Designing a nanobody against a GIY-YIG domain-containing protein

The target, a GIY-YIG domain-containing protein or one domain of it: MPTKTVKFKKENIDTLPNNKPIVYKIFNKNEENIYTGHSKKGQGQDRIKDHLPGGQDPVPAGVKVRIEQKQSVAEAQKSESTIIKRSQPKHNKIGK

The starting nanobody, numbered sequentially like the target: EVQLVESGGGLVQAGGSLRLSCVASGITIANSLNAWYRQPPGNERDWVATIDGSKTQYADSVKGRFTVSRDNAKNTLYLQMNSLEPEDTATYYCWDRKHKIWGQGTLVTVSS

Predicted complex (target, then binder):
């Protein structure tokens, strides 16, 4: 369904819809997907903010984030797993 | 105790150089992604540089002036900062991805 892309900044993340589960991608300046994650309903903004430089789990070199809302957490998790398997984002491989 | 401790900050004239160190204790930083961030006074923290094995990456604002490196035997991350500008004034933090820990920061002030 529809995706939304914003700059990877607090004020822009605060504009993202938060009423459904999501899968999300963080991109670098070269349009490469460097991190993929998911969240349940109501937690998407906070999960993405954790990846900002001052957050608990920062993603270096991120410049924008794209989300896609899903009907369920299970669909978001499946989409996340598929994307990670296919594109192997740089920051999803750390700590394996 | 597990920690990262930055050092080497201070006051330097524009055009000068500094080398920051980040010494890890209680963990090994080899085989992890390490990064430098900086927080200018009154502003948000920004990414500066990343080292992951032999691969390095830099923010556009520091490319060609800053070099990140790591000495695994000393368990230490470095940031060599050359051609410093007043805009480089910030508290610099090191970060270890694998263990998800931050250092306490070291202040760099670049005077005109």
């Amino acid at each position: 369904m529809p995706t939304k892309t914003v700059k990877f900044k607090k004020e822009n993340i605060d504009t993202l819809p938060n009423n459904k589960p999501i899968v999300y991608k963080i991109f670098n300046k070269n349009e490469e997907n460097i991190y993929t994650g998911h969240s349940k309903k109501g937690q998407g903004q906070d999960r993405i903010k954790d990846h900002l430089p001052g957050g608990q789990d920062p993603v270096p070199a991120g410049v924008k984030v794209r989300i896609e809302q899903k009907q369920s957490v299970a669909e978001a998790q499946k989409s996340e797993s598929t994307i990670i398997k296919r594109s192997q984002p740089k920051h999803n491989k750390i700590g394996k | 105790e597990v920690q990262l401790v930055e050092s080497g900050g201070g006051l330097v004239q524009a055009g000068g150089s500094l080398r920051l160190s980040c010494v890890a204790s209680g963990i090994t930083i080899a085989n992890s992604l390490n990064a430098w961030y900086r927080q200018p006074p009154g502003n948000e923290r920004d990414w500066v540089a990343t080292i992951d094995g032999s691969k390095t990456q830099y923010a556009d604002s520091v490319k060609g002036r800053f070099t990140v490196s790591r000495d695994n035997a000393k368990n230490t991350l470095y940031l060599q900062m050359n051609s410093l500008e007043p805009e480089d004034t910030a508290t610099y933090y090191c970060w270890d991805r694998k263990h998800k820990i931050w250092g306490q920061g070291t202040l760099v002030t670049v005077s005109s």

All structures and outcomes here are model predictions, untested by experiment.

1. The starting nanobody is the first reference. Its Arg97 and Lys100 form salt bridges with target Asp57, and Arg97 also lies against target Ile94 and hydrogen-bonds to the backbone of His91. Binder Gln57 hydrogen-bonds to target Lys90. What happens with Gln57Trp, Arg97Phe and Lys100Asn? The modelled interface deteriorates. The variant cannot be placed reliably, perhaps because both positive partners of target Asp57 disappear at once.

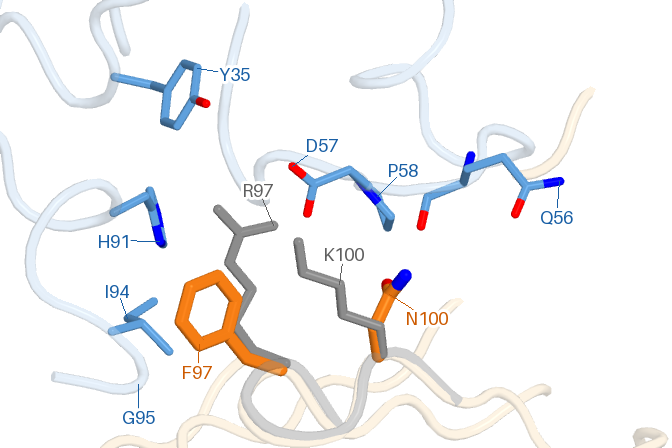
Arg97Phe and Lys100Asn near target Asp57, His91 and Ile94, with old side chains gray, new ones orange and target residues blue. Only one of the repeated predictions is pictured each time, with dashes for its possible hydrogen bonds; the description keeps to bonds found in a majority of the models.

2. Binder Asn34 in CDR1 and His99 in CDR3 make no lasting contact with the target. How do Asn34Leu and His99Asn fare alongside Arg97Gln, at the residue bridging to target Asp57? The variant is less likely to bind, by the model, and its position is uncertain. Neutral glutamine cannot form arginine's salt bridge, though the other replacements may also matter.

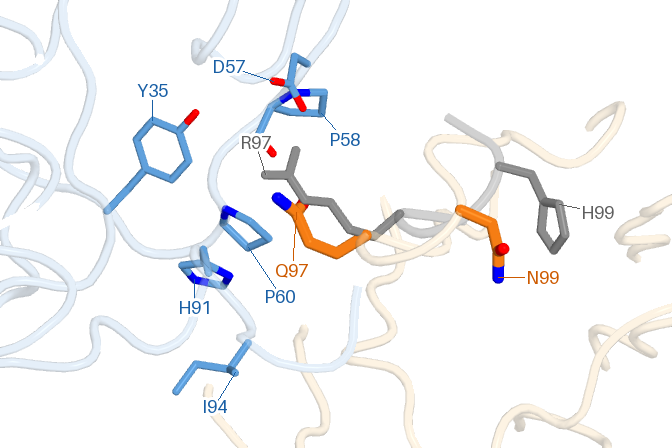
Arg97Gln and His99Asn near target Asp57, Pro58 and His91.

3. What if Asn34Leu, at that same noncontacting position, accompanies Arg97Asp, reversing the charge that faces target Asp57? Predicted affinity decreases. No dependable binding geometry emerges. Repulsion between the two aspartates is plausible, but Asn34Leu is not tested alone and cannot be cleared.

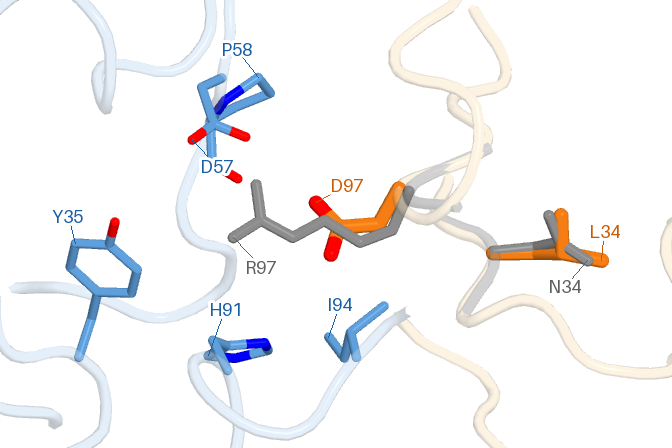
Arg97Asp and Asn34Leu with target Asp57, His91 and Ile94.

4. Binder Thr50 in CDR2 only grazes target Pro60, Arg97 reaches target Asp57, His91 and Ile94, and binder Lys98 has no steady partner. What do Thr50Met, Arg97Trp and Lys98Thr do? The modelled interface improves greatly, and this variant becomes the reference. Met50 rests against target Pro60 and Ala61, and Thr98 meets Gly95. Trp97 gives up the salt bridge but keeps the backbone hydrogen bond, spreading across target Tyr35, Pro58, Val59, His91 and Ile94. Binder Leu33 and Ala35 also gain contact with Pro60. Broader burial of nonpolar surface probably helps, although the credit belongs to the three replacements together.

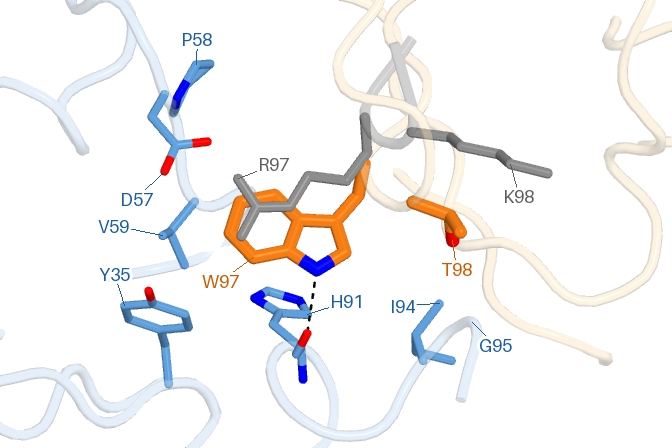
Arg97Trp and Lys98Thr among target Tyr35, Pro58, Val59, His91, Ile94 and Gly95.

5. In CDR1, Ser32 brushes target Ile94, while Leu33 contacts target Pro60, His91 and Ile94. Binder Asp52 forms a salt bridge with target Lys90. How does the design respond to Ser32Asp, Leu33Phe and Asp52Arg? Predicted affinity decreases. Asp32 and Phe33 keep their predecessors' partners, but Arg52 lies against Lys90 without a salt bridge. Binder Arg45 also loses target Gly54 and Gly55. Bringing two positive side chains together may contribute.

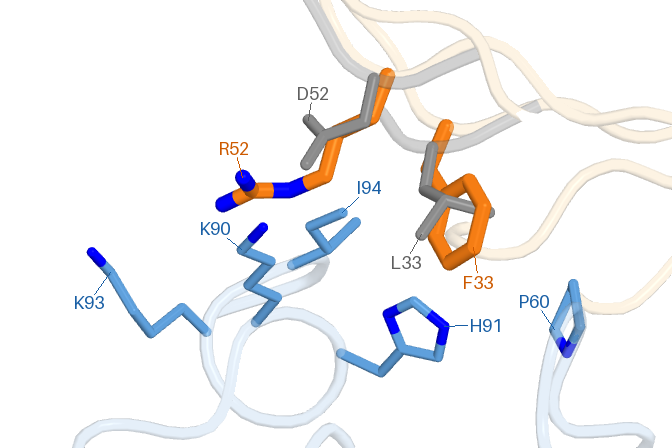
Leu33Phe and Asp52Arg near target Pro60, Lys90, His91 and Ile94.

6. What follows from Asp52Ile, which also removes the salt bridge to target Lys90, together with Tyr58Ala, at a binder residue that skims target Lys29? The design is more likely to bind, by the model, and both replacements enter the reference. Ile52 settles against target Ile94, which binder Leu33 leaves, and Ala58 has no steady contact. The salt bridge is evidently dispensable in this combination. Pairing two nonpolar side chains may compensate, though Tyr58Ala could share the credit.

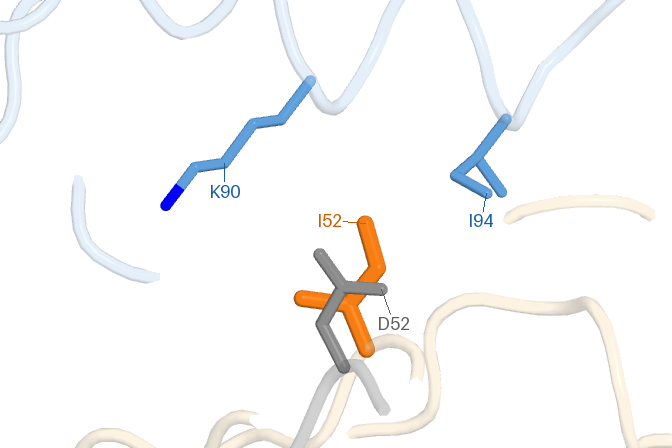
Asp52Ile beside target Lys90 and Ile94.

7. Binder Ser32 and Thr98 now touch target Ile94 only lightly, and Leu33 sits against target Pro60 and His91. What is the effect of enlarging all three, with Ser32Trp, Leu33Phe and Thr98Leu? The modelled interface deteriorates sharply. No reliable arrangement of the two proteins is found. The added bulk may crowd this region, but there are no trustworthy contacts to show it.

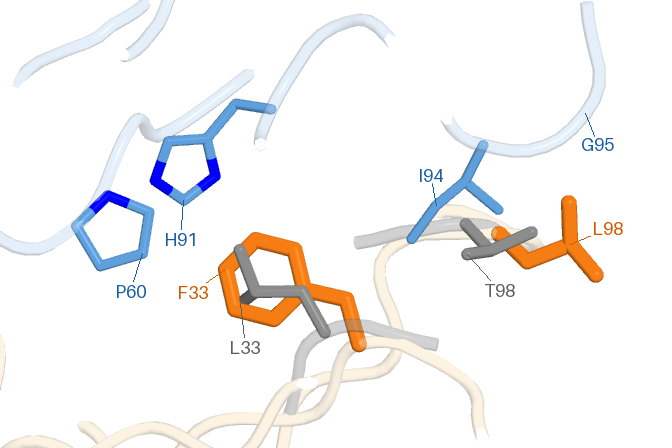
Leu33Phe and Thr98Leu near target Pro60, His91, Ile94 and Gly95.

8. Binder Trp97 covers target Tyr35, Val59, His91 and Ile94 and hydrogen-bonds to the His91 backbone. Ser32 grazes target Ile94, and binder Lys55 sits near the like charge of target Lys90. Where do Ser32Tyr, Lys55Thr and Trp97Tyr lead? Predicted affinity decreases steeply. Thr55 removes the charge pairing, and Tyr32 still only grazes Ile94. Tyr97 contacts His91, Ile94 and Gly95 but loses Tyr35, Val59 and the hydrogen bond. A single ring may be unable to span what tryptophan does, though Tyr32 could also be costly.

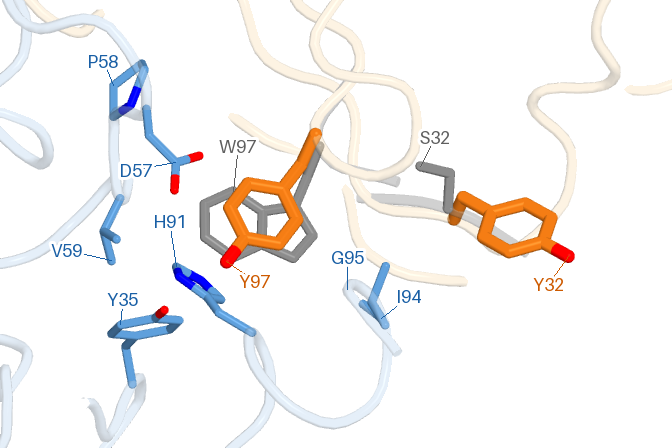
Trp97Tyr and Ser32Tyr near target Tyr35, Val59, His91 and Ile94.

9. Binder Met50 contacts target Pro60, Ala61 and His91, Trp97 spans the patch around target Val59, and Lys55 lies near target Lys90. What happens when Met50Thr and Trp97Arg restore two starting residues and Lys55Arg joins them? The variant is far less likely to bind, by the model. Arg97 bridges to target Asp57 and hydrogen-bonds to the backbone of Asp57 and Pro58. Arg55 bridges to target Glu32 but remains near Lys90, and Thr50 keeps only Pro60. These polar gains apparently cannot repay the lost nonpolar contact.

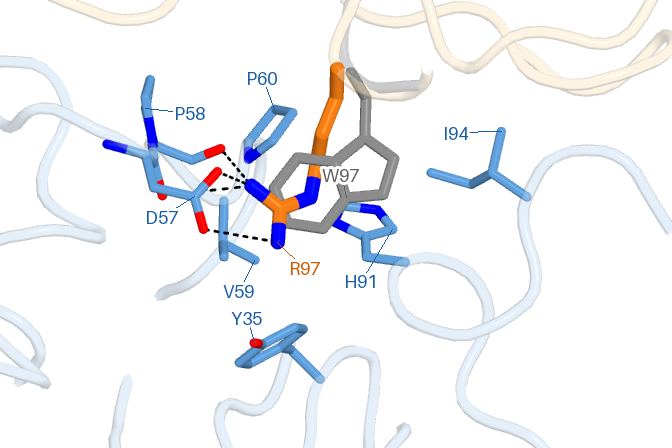
Trp97Arg among target Tyr35, Asp57, Pro58, Val59 and His91.

10. Binder Trp95 rests against target Pro58, Thr98 brushes target Ile94, and Lys55 neighbours target Lys90. How do Lys55Leu, Trp95Lys and Thr98Val change things? The modelled interface deteriorates markedly, leaving no dependable placement. Aromatic rings stack well against proline, so exchanging Trp95 for a flexible, charged chain is a reasonable suspect, though this trial cannot separate the three.

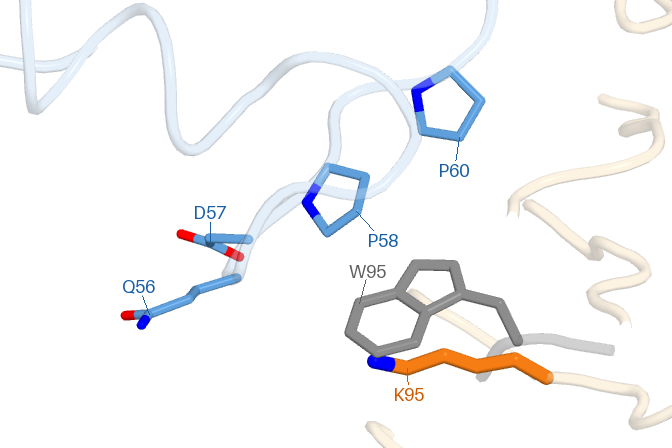
Trp95Lys near target Asp57, Pro58 and Pro60.

11. What does Thr98Val do alone, at the CDR3 position that lightly touches target Ile94? Predicted affinity increases, and the replacement is carried into the reference. Val98 fits against target Ile94 and Gly95, while binder Trp97 lets go of Ile94. Valine has nearly threonine's shape, with a methyl in place of the hydroxyl, which probably suits this nonpolar spot. The previous trial's loss therefore more likely comes from its other replacements.

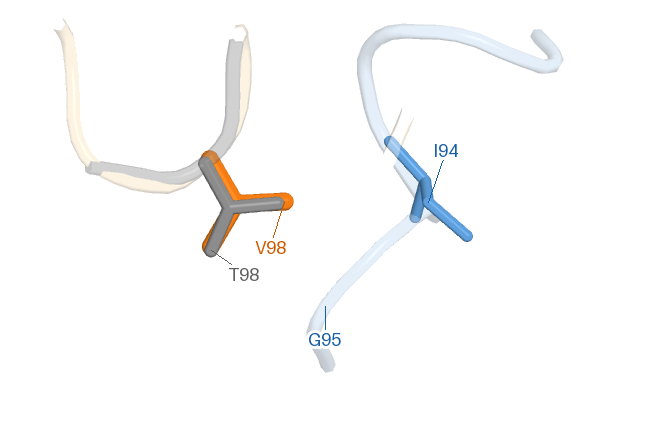
Thr98Val beside target Ile94 and Gly95.

12. Binder Ile52 now lies against target Lys90 and Ile94. How does Ile52Asn, polar but similar in size, compare? The design is less likely to bind, by the model. Asn52 loses Lys90 and only skims Ile94, while binder Trp97 trades target Pro58 for Ile94. This single replacement suggests that position 52 benefits from a hydrocarbon side chain, which can meet both isoleucine and the nonpolar stem of lysine.

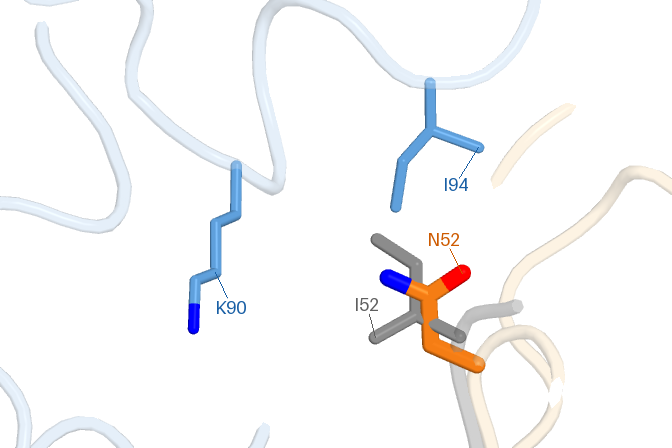
Ile52Asn beside target Lys90 and Ile94.

13. With binder Ser32 grazing target Ile94 and Leu33 against target Pro60 and His91, what comes of Ser32Arg and Leu33Ile? A large decrease in predicted affinity follows. Arg32 gains no firm contact, Ile33 exchanges Pro60 for Ile94, and binder Val98 loses target Gly95. Isoleucine branches closer to the backbone than leucine and may reach Pro60 less easily, but the long, charged Arg32 could equally be responsible.

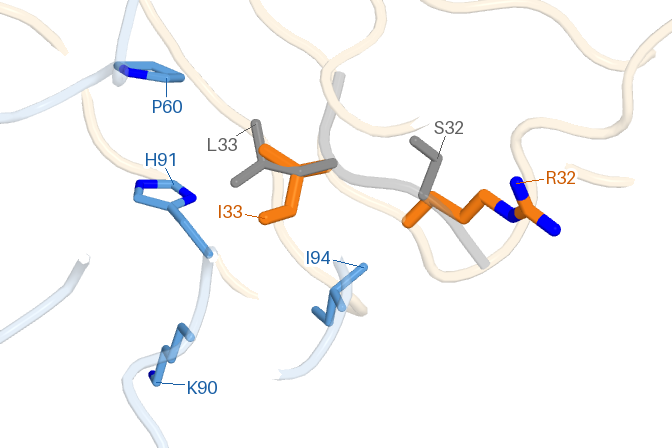
Leu33Ile and Ser32Arg near target Pro60, Lys90, His91 and Ile94.

14. Binder Ser32 and Ala58 make glancing contact with target Ile94 and Lys29 respectively, and Ile52 meets target Lys90 and Ile94. What do Ser32Asn, Ile52His and Ala58Val bring? The modelled interface deteriorates. His52 keeps Ile94 but loses Lys90, Asn32 has no steady partner, and Val58 still only brushes Lys29. Binder Leu33 slips off target Pro60, and Arg45 loses a backbone hydrogen bond to target Pro53. The result fits a preference for isoleucine at 52 without isolating it.

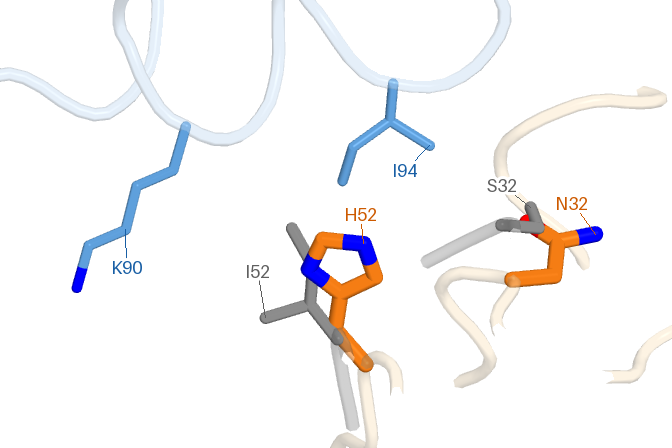
Ile52His and Ser32Asn near target Lys90 and Ile94.

15. Binder Leu33 contacts target Pro60 and His91, Trp95 contacts target Pro58, and Lys55 now has no steady partner. What is the result of Leu33Ile, Lys55His and Trp95Phe? The variant is much less likely to bind, by the model, and cannot be positioned with confidence. Even chemically conservative exchanges alter shape and may loosen the fit around the two prolines, though the cause remains unresolved.

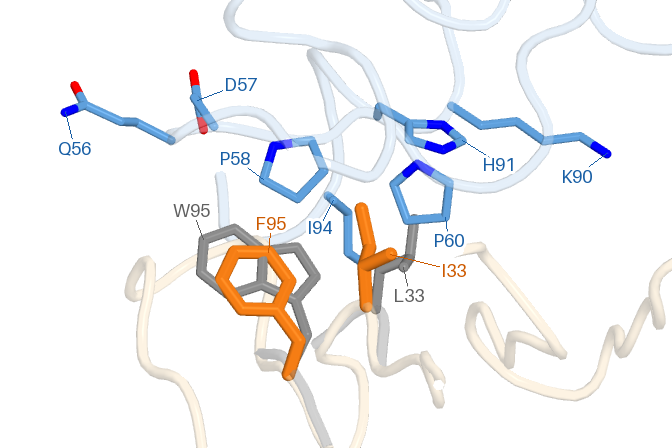
Leu33Ile and Trp95Phe with target Pro58, Pro60 and His91.

16. Binder Trp97 now covers target Tyr35, Pro58, Val59 and His91, with its hydrogen bond to the His91 backbone. How does Trp97Met perform by itself? Predicted affinity decreases. Met97 retains Tyr35, Val59 and His91 but loses Pro58 and the hydrogen bond. Methionine seems to supply some of the nonpolar surface needed here, while lacking tryptophan's broad ring and its NH donor.

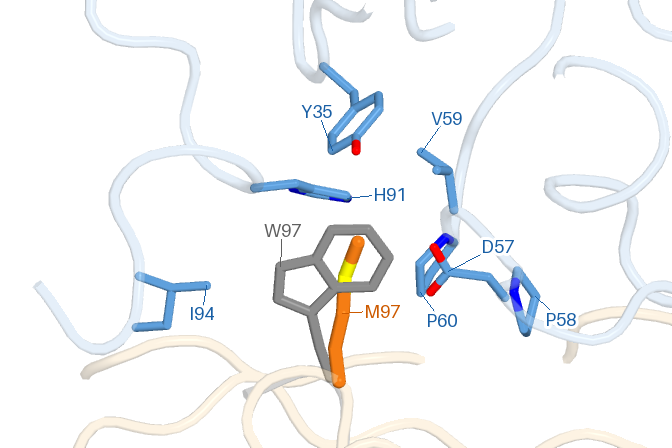
Trp97Met among target Tyr35, Pro58, Val59 and His91.

17. Binder Ser32 has only a faint contact with target Ile94. What does Ser32Trp do as the sole replacement? The modelled interface deteriorates substantially. Yet Trp32 lies against target Ile94 and Gly95, and binder Leu33 and Trp97 also gain Ile94, although Trp97 loses target Pro58. The contacts do not clearly explain so large a loss. The bulky ring may shift its neighbours, a reminder that added contact need not mean a better fit.

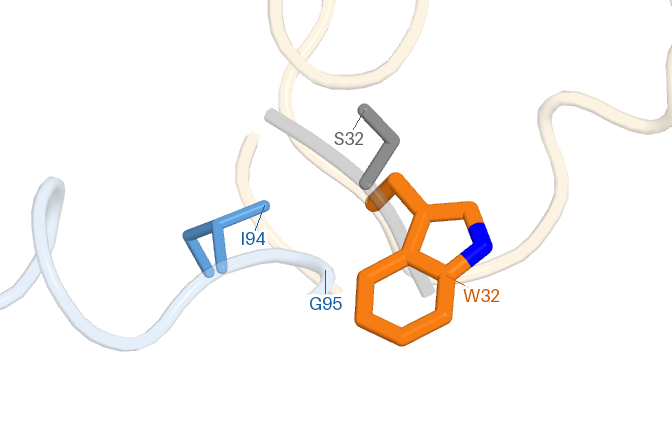
Ser32Trp beside target Ile94 and Gly95.

18. What about Trp97Asn, which puts a small hydrogen-bonding side chain where tryptophan meets target Tyr35, Pro58, Val59 and His91? Predicted affinity decreases greatly. Asn97 merely brushes target Asp57, Pro58, His91 and Ile94, and the backbone hydrogen bond is gone. Binder Ala35 also loses target Pro60. The loss exceeds that with methionine, suggesting that this site needs size and nonpolar surface.

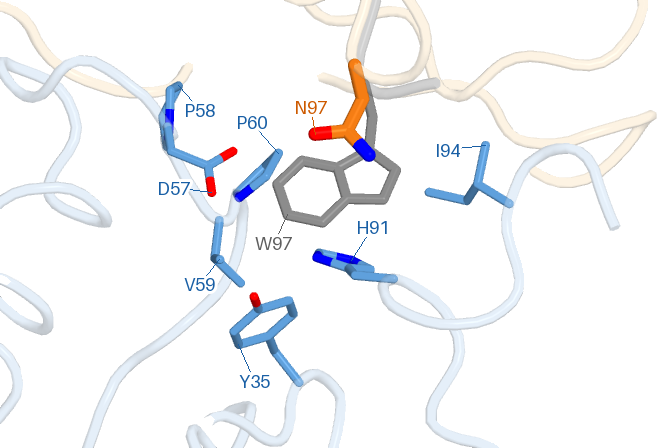
Trp97Asn among target Tyr35, Pro58, Val59 and His91.

19. Binder Met50 contacts target Pro60, Ala61 and His91, Trp97 occupies the patch beside them, and Gln57 skims target Asn28, Ala61 and Lys90. How do Met50Thr, Gln57Asp and Trp97Arg play out? By the model, the design is far less likely to bind, and no trustworthy complex emerges. As in trial 9, removing Met50 and Trp97 together probably strips away central packing, and any attraction between the new aspartate and target Lys90 does not make up for it.

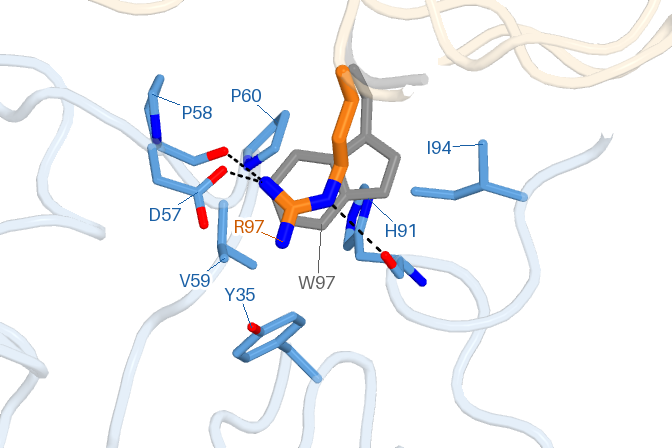
Trp97Arg near target Tyr35, Asp57, Pro58 and His91.

The best design overall is the reference from trial 11, carrying Thr50Met, Asp52Ile, Tyr58Ala, Arg97Trp and Lys98Val. Its modelled interface is confidently placed and greatly improved over the start.

Its sequence: EVQLVESGGGLVQAGGSLRLSCVASGITIANSLNAWYRQPPGNERDWVAMIIGSKTQAADSVKGRFTVSRDNAKNTLYLQMNSLEPEDTATYYCWDWVHKIWGQGTLVTVSS

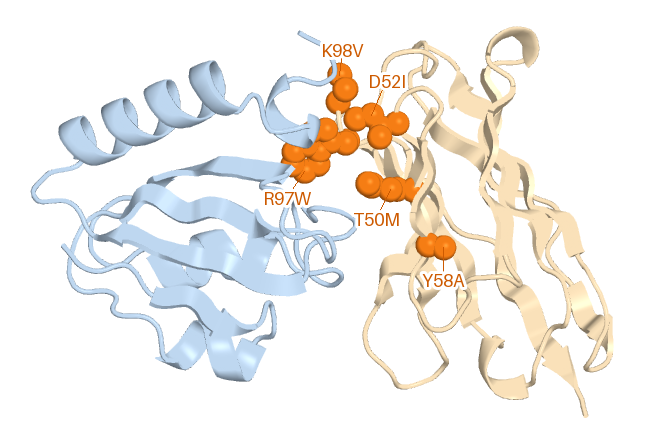
The final complex, with the target pale blue, the binder pale orange and side chains that differ from the start as orange spheres.

The predictions favor a binder that covers the target's loop from Pro58 to Ala61, and nearby Tyr35, His91 and Ile94, with well-fitted nonpolar side chains. Binder position 97 has the clearest preference: tryptophan, which combines broad packing with a hydrogen bond to the His91 backbone. Single replacements also support isoleucine at 52, against target Lys90 and Ile94, and valine at 98, against target Ile94 and Gly95. Met50 and Leu33 over target Pro60, and Trp95 over target Pro58, appear worth keeping, although they change only in combinations.

Around this core, the nanobody's framework residues Tyr37, Trp47 and Trp102 lie against target prolines, and Arg45 hydrogen-bonds to the backbone of target Pro53 and Gly55. Salt bridges join binder Asp60 to target Lys29 and binder Lys100 to target Asp57. The predictions favor keeping the small serine at binder position 32, avoiding smaller or charged residues at 97 and polar ones at 52, and not trading the central nonpolar contacts for extra salt bridges.